# Designing a minibinder against a Streptococcus mutans isochorismatase family protein

Target, an isochorismatase family protein from Streptococcus mutans (possibly one domain of it): MSKALIVIDIQEGLINLEPYARGQFIENTQKVIQHFRQHQDEVIFFRHSEGEGLLATETANWQIYHELQPYPEEKIVNKFYNSIFKETGLKEYLDSKGIDKLTLLECRQNFVLMFLQKWLLNMAISLS

Starting design, a minibinder of 63 residues: MMVFSDGTRADVELEEQPDGSRTIEIRLYRPGRRRLVVELFADDVDDKLLARVEELLRRVFNS

The predicted pose of the binder on its target:
């Protein structure tokens, strides 16, 4: 079974707004990332990106949270919509790698449900 | 196990890890297709999130 970890929107500007998420959540996230690395499974980082505002591209707030330390070979995807699939090539990438198990990692419950819904619509229901 | 009108079946489980963290694992079984698995990791995974996952699955597959 090929699997991937999708690390969603854990960025400098967002972590600084949500201080309750820093301690244990970041530590647990680091452990999950290392688990996938040790098994040579895929780790993909998504970065929510804006033209202006808190997460404007190329700003310090927009960067992946520094304690996650992405490896140079790990894929970082900039997304401009809430969906991790819209205009990102993610579905095609997962299909090309034969990946049929995902771990969706996001700080907030309400966003994790939205990403689950997008995964269901793109991976589980699609007839194409 | 949930069973839907299109023949899809789903196992949804809330799991507690030895370190106290919790995840929700969803295993989907579709006729003639390989099993798909998604695992949800978030700051606060609880029975309310589990119920919302089950409701979402019903909306998606029973529509």
């Amino acid at each position: 079974m090929s699997k991937a970890l999708i690390v969603i929107d854990i960025q400098e500007g967002l972590i600084n707004l949500e201080p309750y998420a820093r301690g244990q959540f970041i530590e647990n996230t680091q452990k999950v990332i290392q688990h996938f690395r040790q098994h040579q499974d895929e780790v993909i980082f998504f970065r929510h990106s804006e033209g202006e505002g808190l997460l404007a591209t190329e700003t310090a707030n927009w960067q992946i949270y520094h304690e996650l330390q992405p490896y140079p070979e790990e894929k970082i995807v900039n997304k401009f919509y809430n969906s991790i699939f819209k205009e990102t090539g993610l579905k095609e990438y997962l299909d090309s790698k034969g990946i049929d198990k995902l771990t969706l990692l996001e700080c907030r419950q309400n966003f994790v449900l939205m990403f689950l819904q997008k995964w269901l619509l793109n991976m589980a229901i699609s007839l194409s | 196990m949930m069973v839907f009108s299109d023949g899809t079946r789903a196992d949804v489980e809330l799991e507690e890890q030895p370190d106290g963290s919790r995840t929700i694992e969803i295993r989907l079984y579709r006729p003639g297709r390989r099993r798909l698995v998604v695992e949800l990791f978030a700051d606060d995974v609880d029975d309310k999130l589990l119920a919302r996952v089950e409701e979402l699955l019903r909306r998606v597959f029973n529509s």

The site has two main parts. One is a target strand and its flanking loops, from Asp100 to Cys107, which form backbone hydrogen bonds with the binder's fourth strand and the loop after it. The other is a largely hydrophobic helical face, where target Val112, Leu113, Leu116, Trp119 and Leu120 meet side chains from the binder's strands and helix.

All the structures and shifts in binding described here come from computation, not experiment. Each design is made from, and compared with, the best one so far, called the baseline.

## 1. R52I

The edit R52I is predicted to make the design bind more weakly, so it is dropped. Arg52, on the binder's helix, hydrogen-bonds to target Asn110 and rests against Leu113. Isoleucine is shorter and cannot make that bond, which may explain the loss, although the variant cannot be placed reliably on the target.

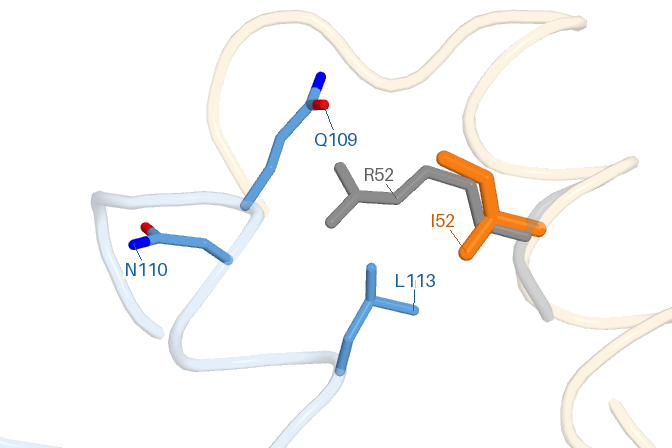
R52I beside target Gln109, Asn110 and Leu113, with the old side chain in gray, the new one in orange and target residues in blue. The close-ups each come from a single predicted structure, whose polar contacts are dashed; the discussion ignores those that don't recur across predictions.

## 2. V38M

With V38M, the design is predicted to bind more weakly, and valine stays. Val38 points from the binder's fourth strand into a cluster of target Leu102, Leu104, Leu116 and Trp119. The new contacts are uncertain, but the longer methionine may crowd a space that suits a compact, strand-favoring residue.

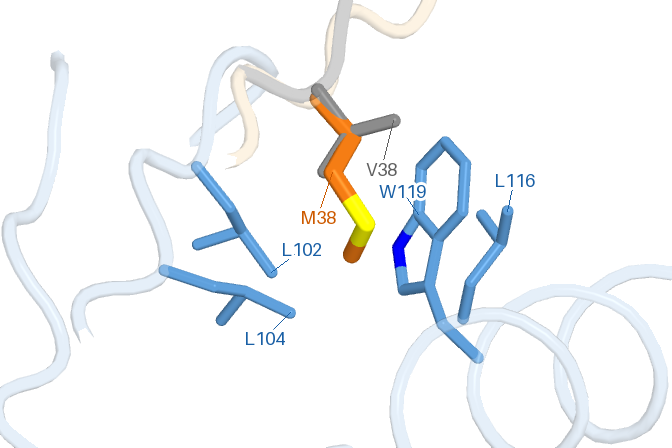
V38M among target Leu102, Leu104, Leu116 and Trp119.

## 3. I26L/E39N/L49H

The I26L/E39N/L49H design is predicted to bind more weakly and is set aside. In the baseline, Ile26 on the third strand touches target Leu116, while Leu49 on the helix meets target Gln109, Val112 and Leu113. Binder Glu39 pairs with the backbone of target Leu102 and Leu104 and hydrogen-bonds to Thr103. With three simultaneous edits and no dependable model of the complex, the cause cannot be isolated.

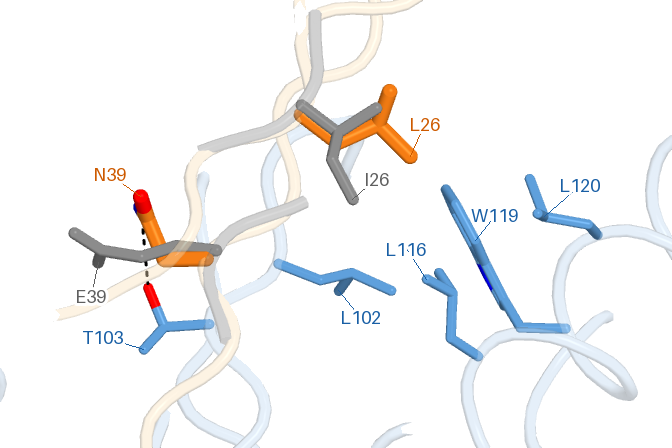
E39N and I26L with target Leu102, Thr103, Leu116, Trp119 and Leu120.

## 4. R52Y

Weaker binding is predicted for R52Y, leaving the baseline unchanged. Where the tyrosine would sit is unclear. Since both an aliphatic and an aromatic replacement fare worse, arginine's long stem and charged tip may be particularly suited to lying along target Leu113 while reaching Asn110.

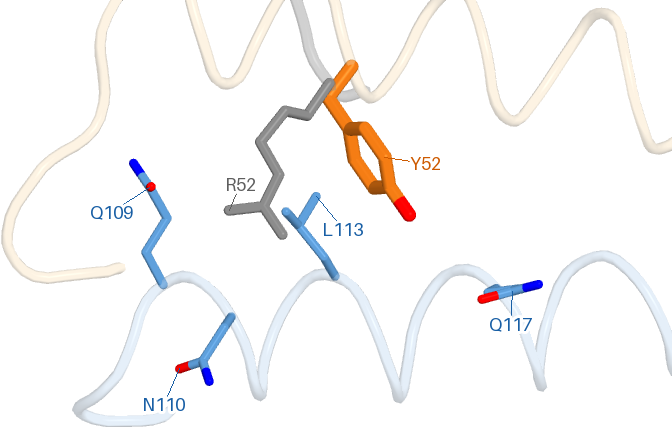
R52Y near target Gln109, Asn110, Leu113 and Gln117.

## 5. D43M

The D43M design is predicted to bind much more tightly and becomes the baseline. Asp43, in the loop after the binder's fourth strand, touches only target Cys107, with which it shares a backbone hydrogen bond. Met43 keeps both interactions and also reaches target Tyr20, Ala21 and Phe25. The likely explanation is that a flexible, nonpolar side chain covers a hydrophobic patch for which the short, charged aspartate is a poor partner.

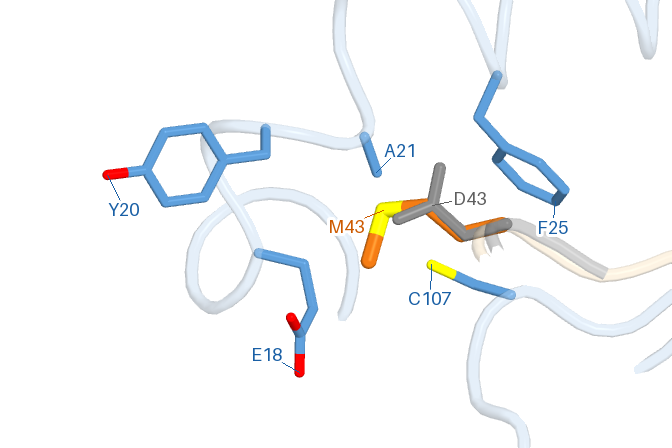
D43M with target Glu18, Tyr20, Ala21, Phe25 and Cys107.

## 6. L57F

After L57F, the design is predicted to bind much more weakly, so leucine is retained. Leu57 on the binder's helix lies against target Leu120. No trustworthy arrangement emerges for the variant, but a rigid ring may simply be too bulky here, despite being hydrophobic.

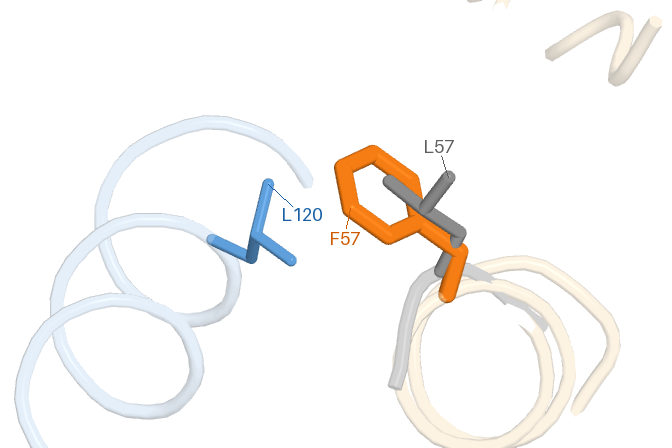
L57F beside target Leu120.

## 7. F41Y

F41Y leaves predicted binding about the same and is not adopted. On the binder's fourth strand, either ring contacts target Phe25, Asn28, Val32 and Leu105, and the backbone stays paired with Leu104 and Glu106. The added hydroxyl gains no hydrogen bond to the target, consistent with the neutral outcome.

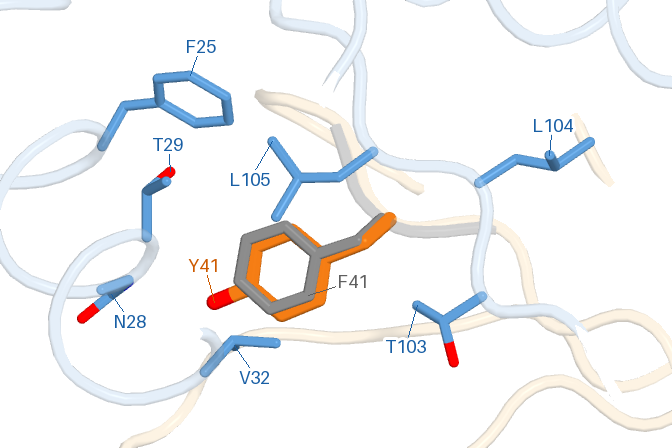
F41Y with target Phe25, Asn28, Val32 and Leu105.

## 8. D44G

The design carrying D44G is predicted to bind more tightly, and the edit is carried forward. Binder loop residue 44 keeps its backbone hydrogen bond to target Gln109, and the neighboring Met43 now makes one too. Glycine allows backbone angles that other residues resist, so it may let the loop settle more closely against the target.

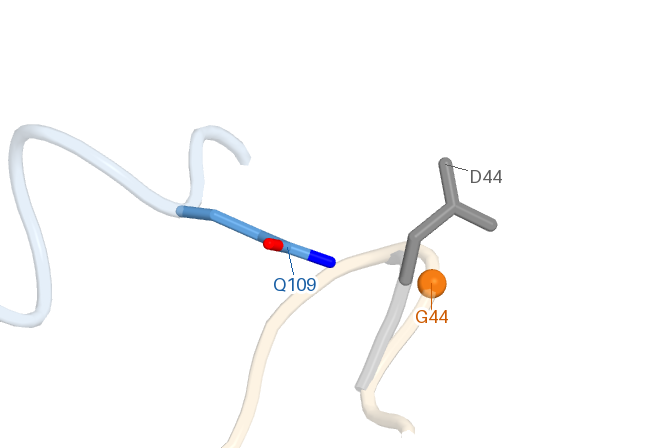
D44G next to target Gln109.

## 9. R33E

For R33E, the prediction is much weaker binding, and the baseline stands. Arg33, in a binder loop, touches target Leu127 and Ser128 and hydrogen-bonds to the Leu127 backbone. Glu33 merely touches Leu127. Binder Arg30 and Leu36 also lose their contacts with target Ala124, including Arg30's hydrogen bond. Reversing the charge appears to unsettle the surrounding loop.

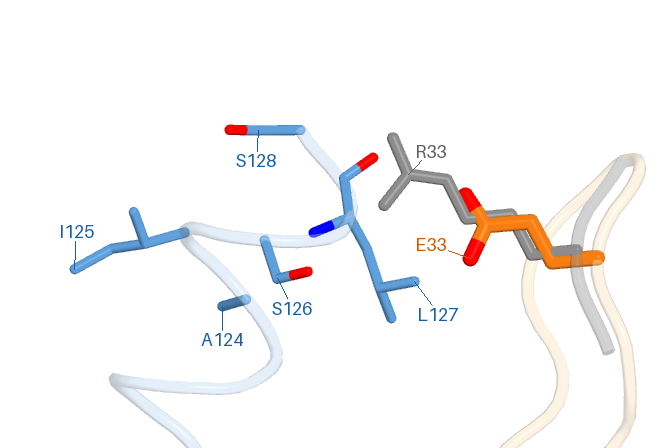
R33E alongside the target stretch from Ala124 to Ser128.

## 10. V37T/F41V/L49M

Together, V37T/F41V/L49M give a design predicted to bind more tightly, and all three enter the baseline. On the binder's fourth strand, Thr37 preserves the backbone bonds to target Asp100 and Leu102 and the contact with Lys101. Val41 keeps its strand pairing and its contact with target Leu105, but gives up Phe25, Asn28 and Val32. On the binder's helix, residue 49 still meets target Gln109 and trades Leu113 for Val112.

Elsewhere, binder Asp19 gains a salt bridge to target Lys31 and binder Ala42 reaches Gln109, while binder Leu56 leaves Leu120. This suggests a small reseating of the binder, for which no single edit can be credited.

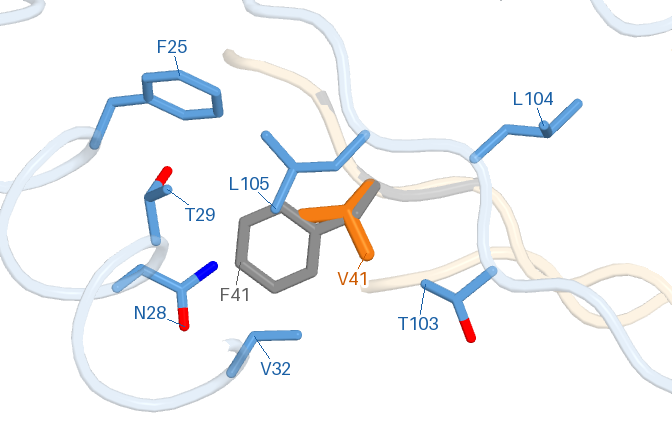
F41V with target Phe25, Asn28, Val32, Leu104 and Leu105.

## 11. L28Y/R30Y/L57M

The L28Y/R30Y/L57M design is predicted to bind much more weakly and is discarded. In the baseline, Leu28 on the third strand meets target Trp119, Arg30 in the following loop bonds to the backbone of target Met123 and Ala124, and Leu57 meets target Leu120. The tyrosines might crowd this end of the target helix or remove useful hydrogen bonds, but the variant's placement is unreliable and the three edits cannot be separated.

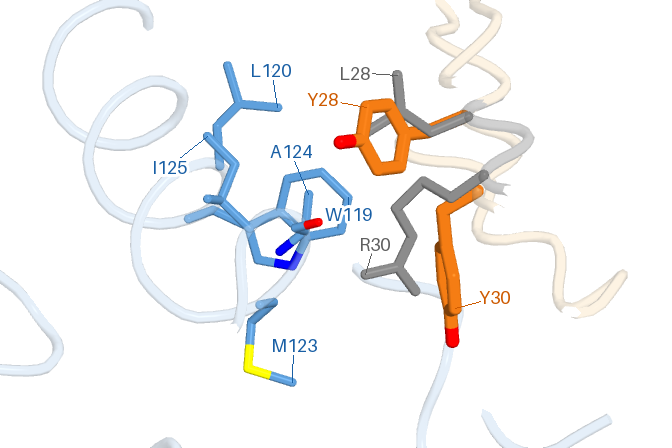
R30Y and L28Y, with the variant laid onto the baseline's pose, near target Trp119, Leu120, Met123, Ala124 and Ile125.

## 12. R35P

Predicted binding is essentially unchanged by R35P, which is not kept. Binder loop residue Arg35 only grazes target Met1 and Asp100, and proline grazes just Asp100. Neighboring Arg34 stops packing against Asp100, with no evident cost. Position 35 seems peripheral to the interface.

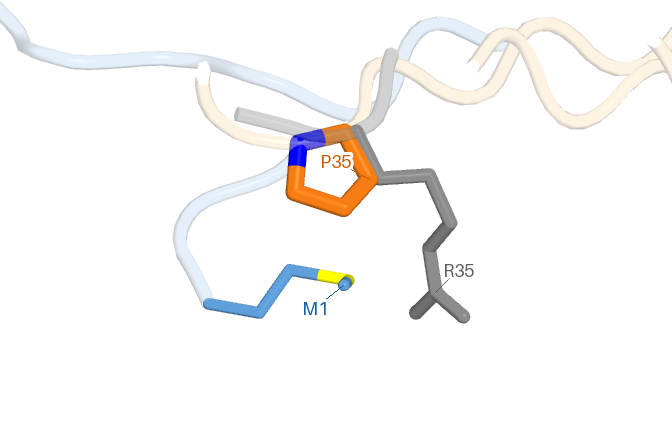
R35P near target Met1.

## 13. S63Q

With S63Q, the design is predicted to bind about as tightly as the baseline, which keeps its serine. Neither residue makes lasting contact with the target from the binder's C-terminus, so little effect would be expected.

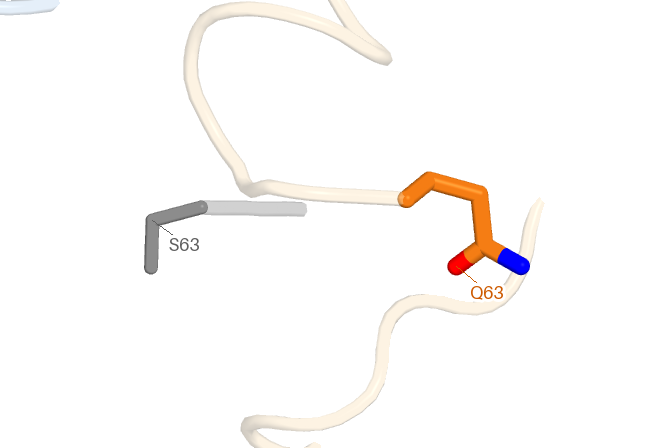
S63Q, with the old binder laid onto the new pose and no target residue close enough to draw.

## 14. R33K/L36M/V41R

The combination R33K/L36M/V41R makes little difference to predicted binding and is not carried forward. In this baseline Arg33 only brushes target Ser126 and Ser128, and lysine has no persistent contact. Binder strand residue 36 keeps target Asp100 and Trp119 while exchanging Ala124 for Met123. Arg41 retains the strand pairing and target Leu105, adding Val32 and Thr103.

Meanwhile, binder Asp19 loses its salt bridge, and binder Ala42 and Phe61 part from target Val112 and Ile125, respectively. The gains and losses may roughly cancel.

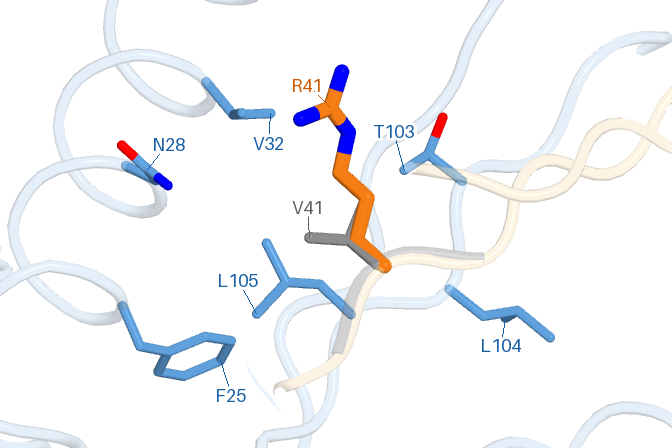
V41R with target Phe25, Asn28, Val32, Thr103 and Leu105.

## 15. T37W

T37W yields a design predicted to bind much more weakly, so threonine remains. Binder Thr37 lies against target Lys101 and pairs with the backbone of Asp100 and Leu102. Valine makes these same contacts, but a large indole may obstruct the pairing. This is an inference, since the variant has no convincing bound structure.

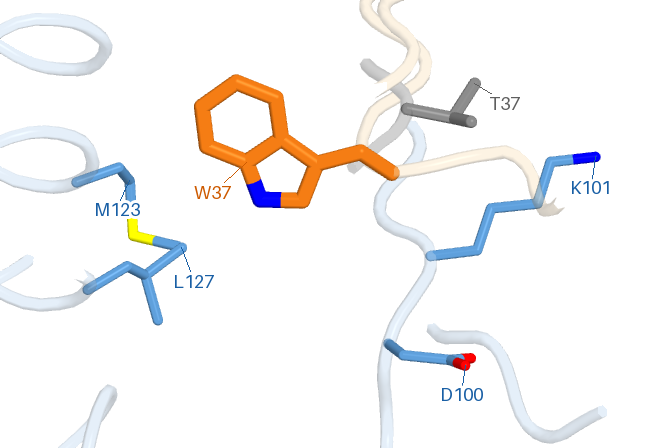
T37W near target Asp100, Lys101, Met123 and Leu127.

## 16. R33Y

The R33Y design is predicted to bind more weakly and is dropped. Tyrosine loses arginine's faint contacts with target Ser126 and Ser128. Binder Arg34 also loses its salt bridge to target Asp100, and binder Leu36 and Phe61 separate from Ala124 and Ile125, respectively. Because glutamate and tyrosine both hurt, while lysine is tolerated alongside other edits, a positive charge here may help position the loop.

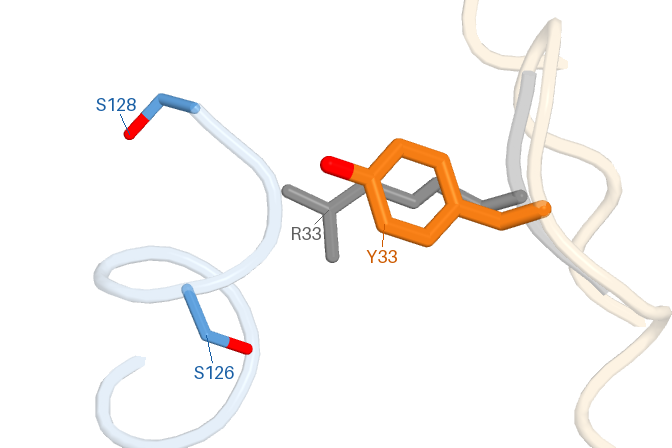
R33Y beside target Ser126 and Ser128.

## 17. M49R

Much weaker binding is predicted with M49R, and the baseline is retained. Met49 on the binder's helix contacts target Gln109 and Val112. The arginine's position is unresolved, but bringing a charge against this largely nonpolar face is probably costly.

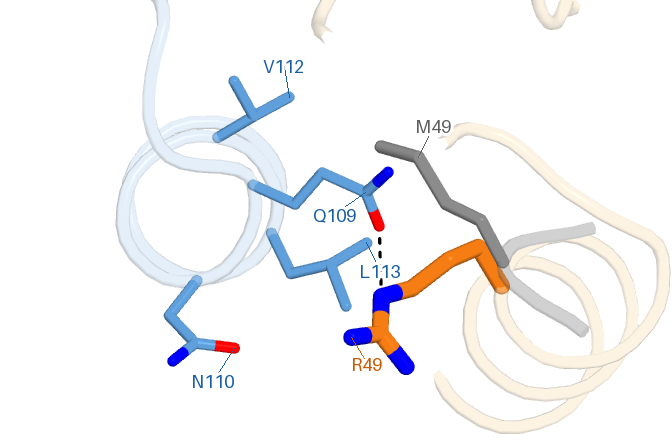
M49R with target Gln109, Asn110, Val112 and Leu113.

## 18. F61M

F61M has no appreciable effect on predicted binding and is not adopted. Phe61, near the end of the binder's helix, touches target Leu120 and Ile125, whereas methionine reaches only Ile125. Binder Val53 gains target Leu113, and binder Leu36 loses Ala124. This edge of the interface seems able to accept another hydrophobic shape.

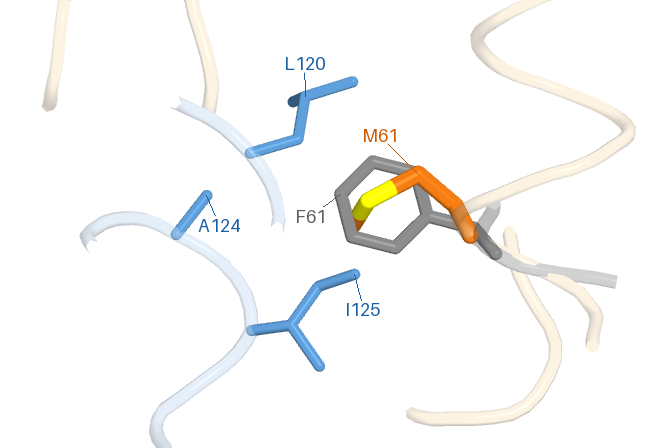
F61M near target Leu120, Ala124 and Ile125.

## 19. T37I/G44N/L56H

With T37I/G44N/L56H, the design is predicted to bind more weakly, and none of the edits is kept. All three binder positions preserve their contacts. Ile37 on the strand adds target Met1, Asn44 in the loop still bonds to Gln109, and His56 on the helix adds a hydrogen bond to the backbone of target Leu116.

The losses lie elsewhere: binder Asp19, Ile26 and Leu28 part from target Lys31, Leu116 and Trp119, respectively. These may outweigh the local gains, though the responsible edit is unknown.

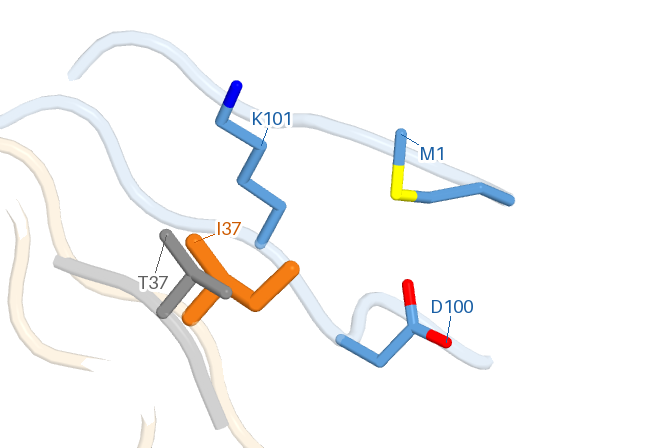
T37I with target Met1, Asp100 and Lys101.

## The resulting binder

The best overall is design 10, which carries V37T/F41V/D43M/D44G/L49M and is predicted to bind much more tightly than the starting design. Its interface is modelled with confidence.

Final sequence: MMVFSDGTRADVELEEQPDGSRTIEIRLYRPGRRRLTVELVAMGVDDKMLARVEELLRRVFNS

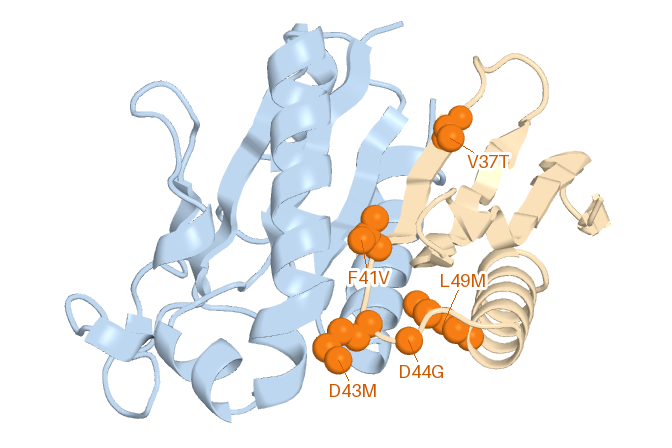
The whole final complex, with the target in pale blue, the binder in pale orange and side chains that differ from the start as orange spheres.

## What this target wants from a binder

The predictions favor a binder whose residues 37, 39, 41 and 43 make backbone hydrogen bonds along the target from Asp100 to Cys107. Compact, branched side chains suit the early part of this strand: threonine or valine at 37 and valine at 38. Position 41 is more permissive, keeping its pairing with phenylalanine, tyrosine, valine or arginine. The clearest gain comes from methionine at 43, which reaches target Tyr20, Ala21 and Phe25, followed by glycine at 44 beside target Gln109.

The target's helical face is modelled against nonpolar binder residues at 26, 28, 36, 40, 49, 53, 56, 57, 60 and 61. Polar contacts border this core: binder Arg52 with target Asn110, Arg30 with the backbone of Met123 and Ala124, Arg34 with Asp100, and Asp19 with Lys31. A positive residue also appears preferable at binder position 33.

The predictions argue against extra bulk in the form of tryptophan at 37, methionine at 38 or phenylalanine at 57. They also disfavor arginine at 49, isoleucine or tyrosine at 52, and glutamate or tyrosine at 33. The edits tried at peripheral positions 35 and 63 bring neither a predicted gain nor a loss.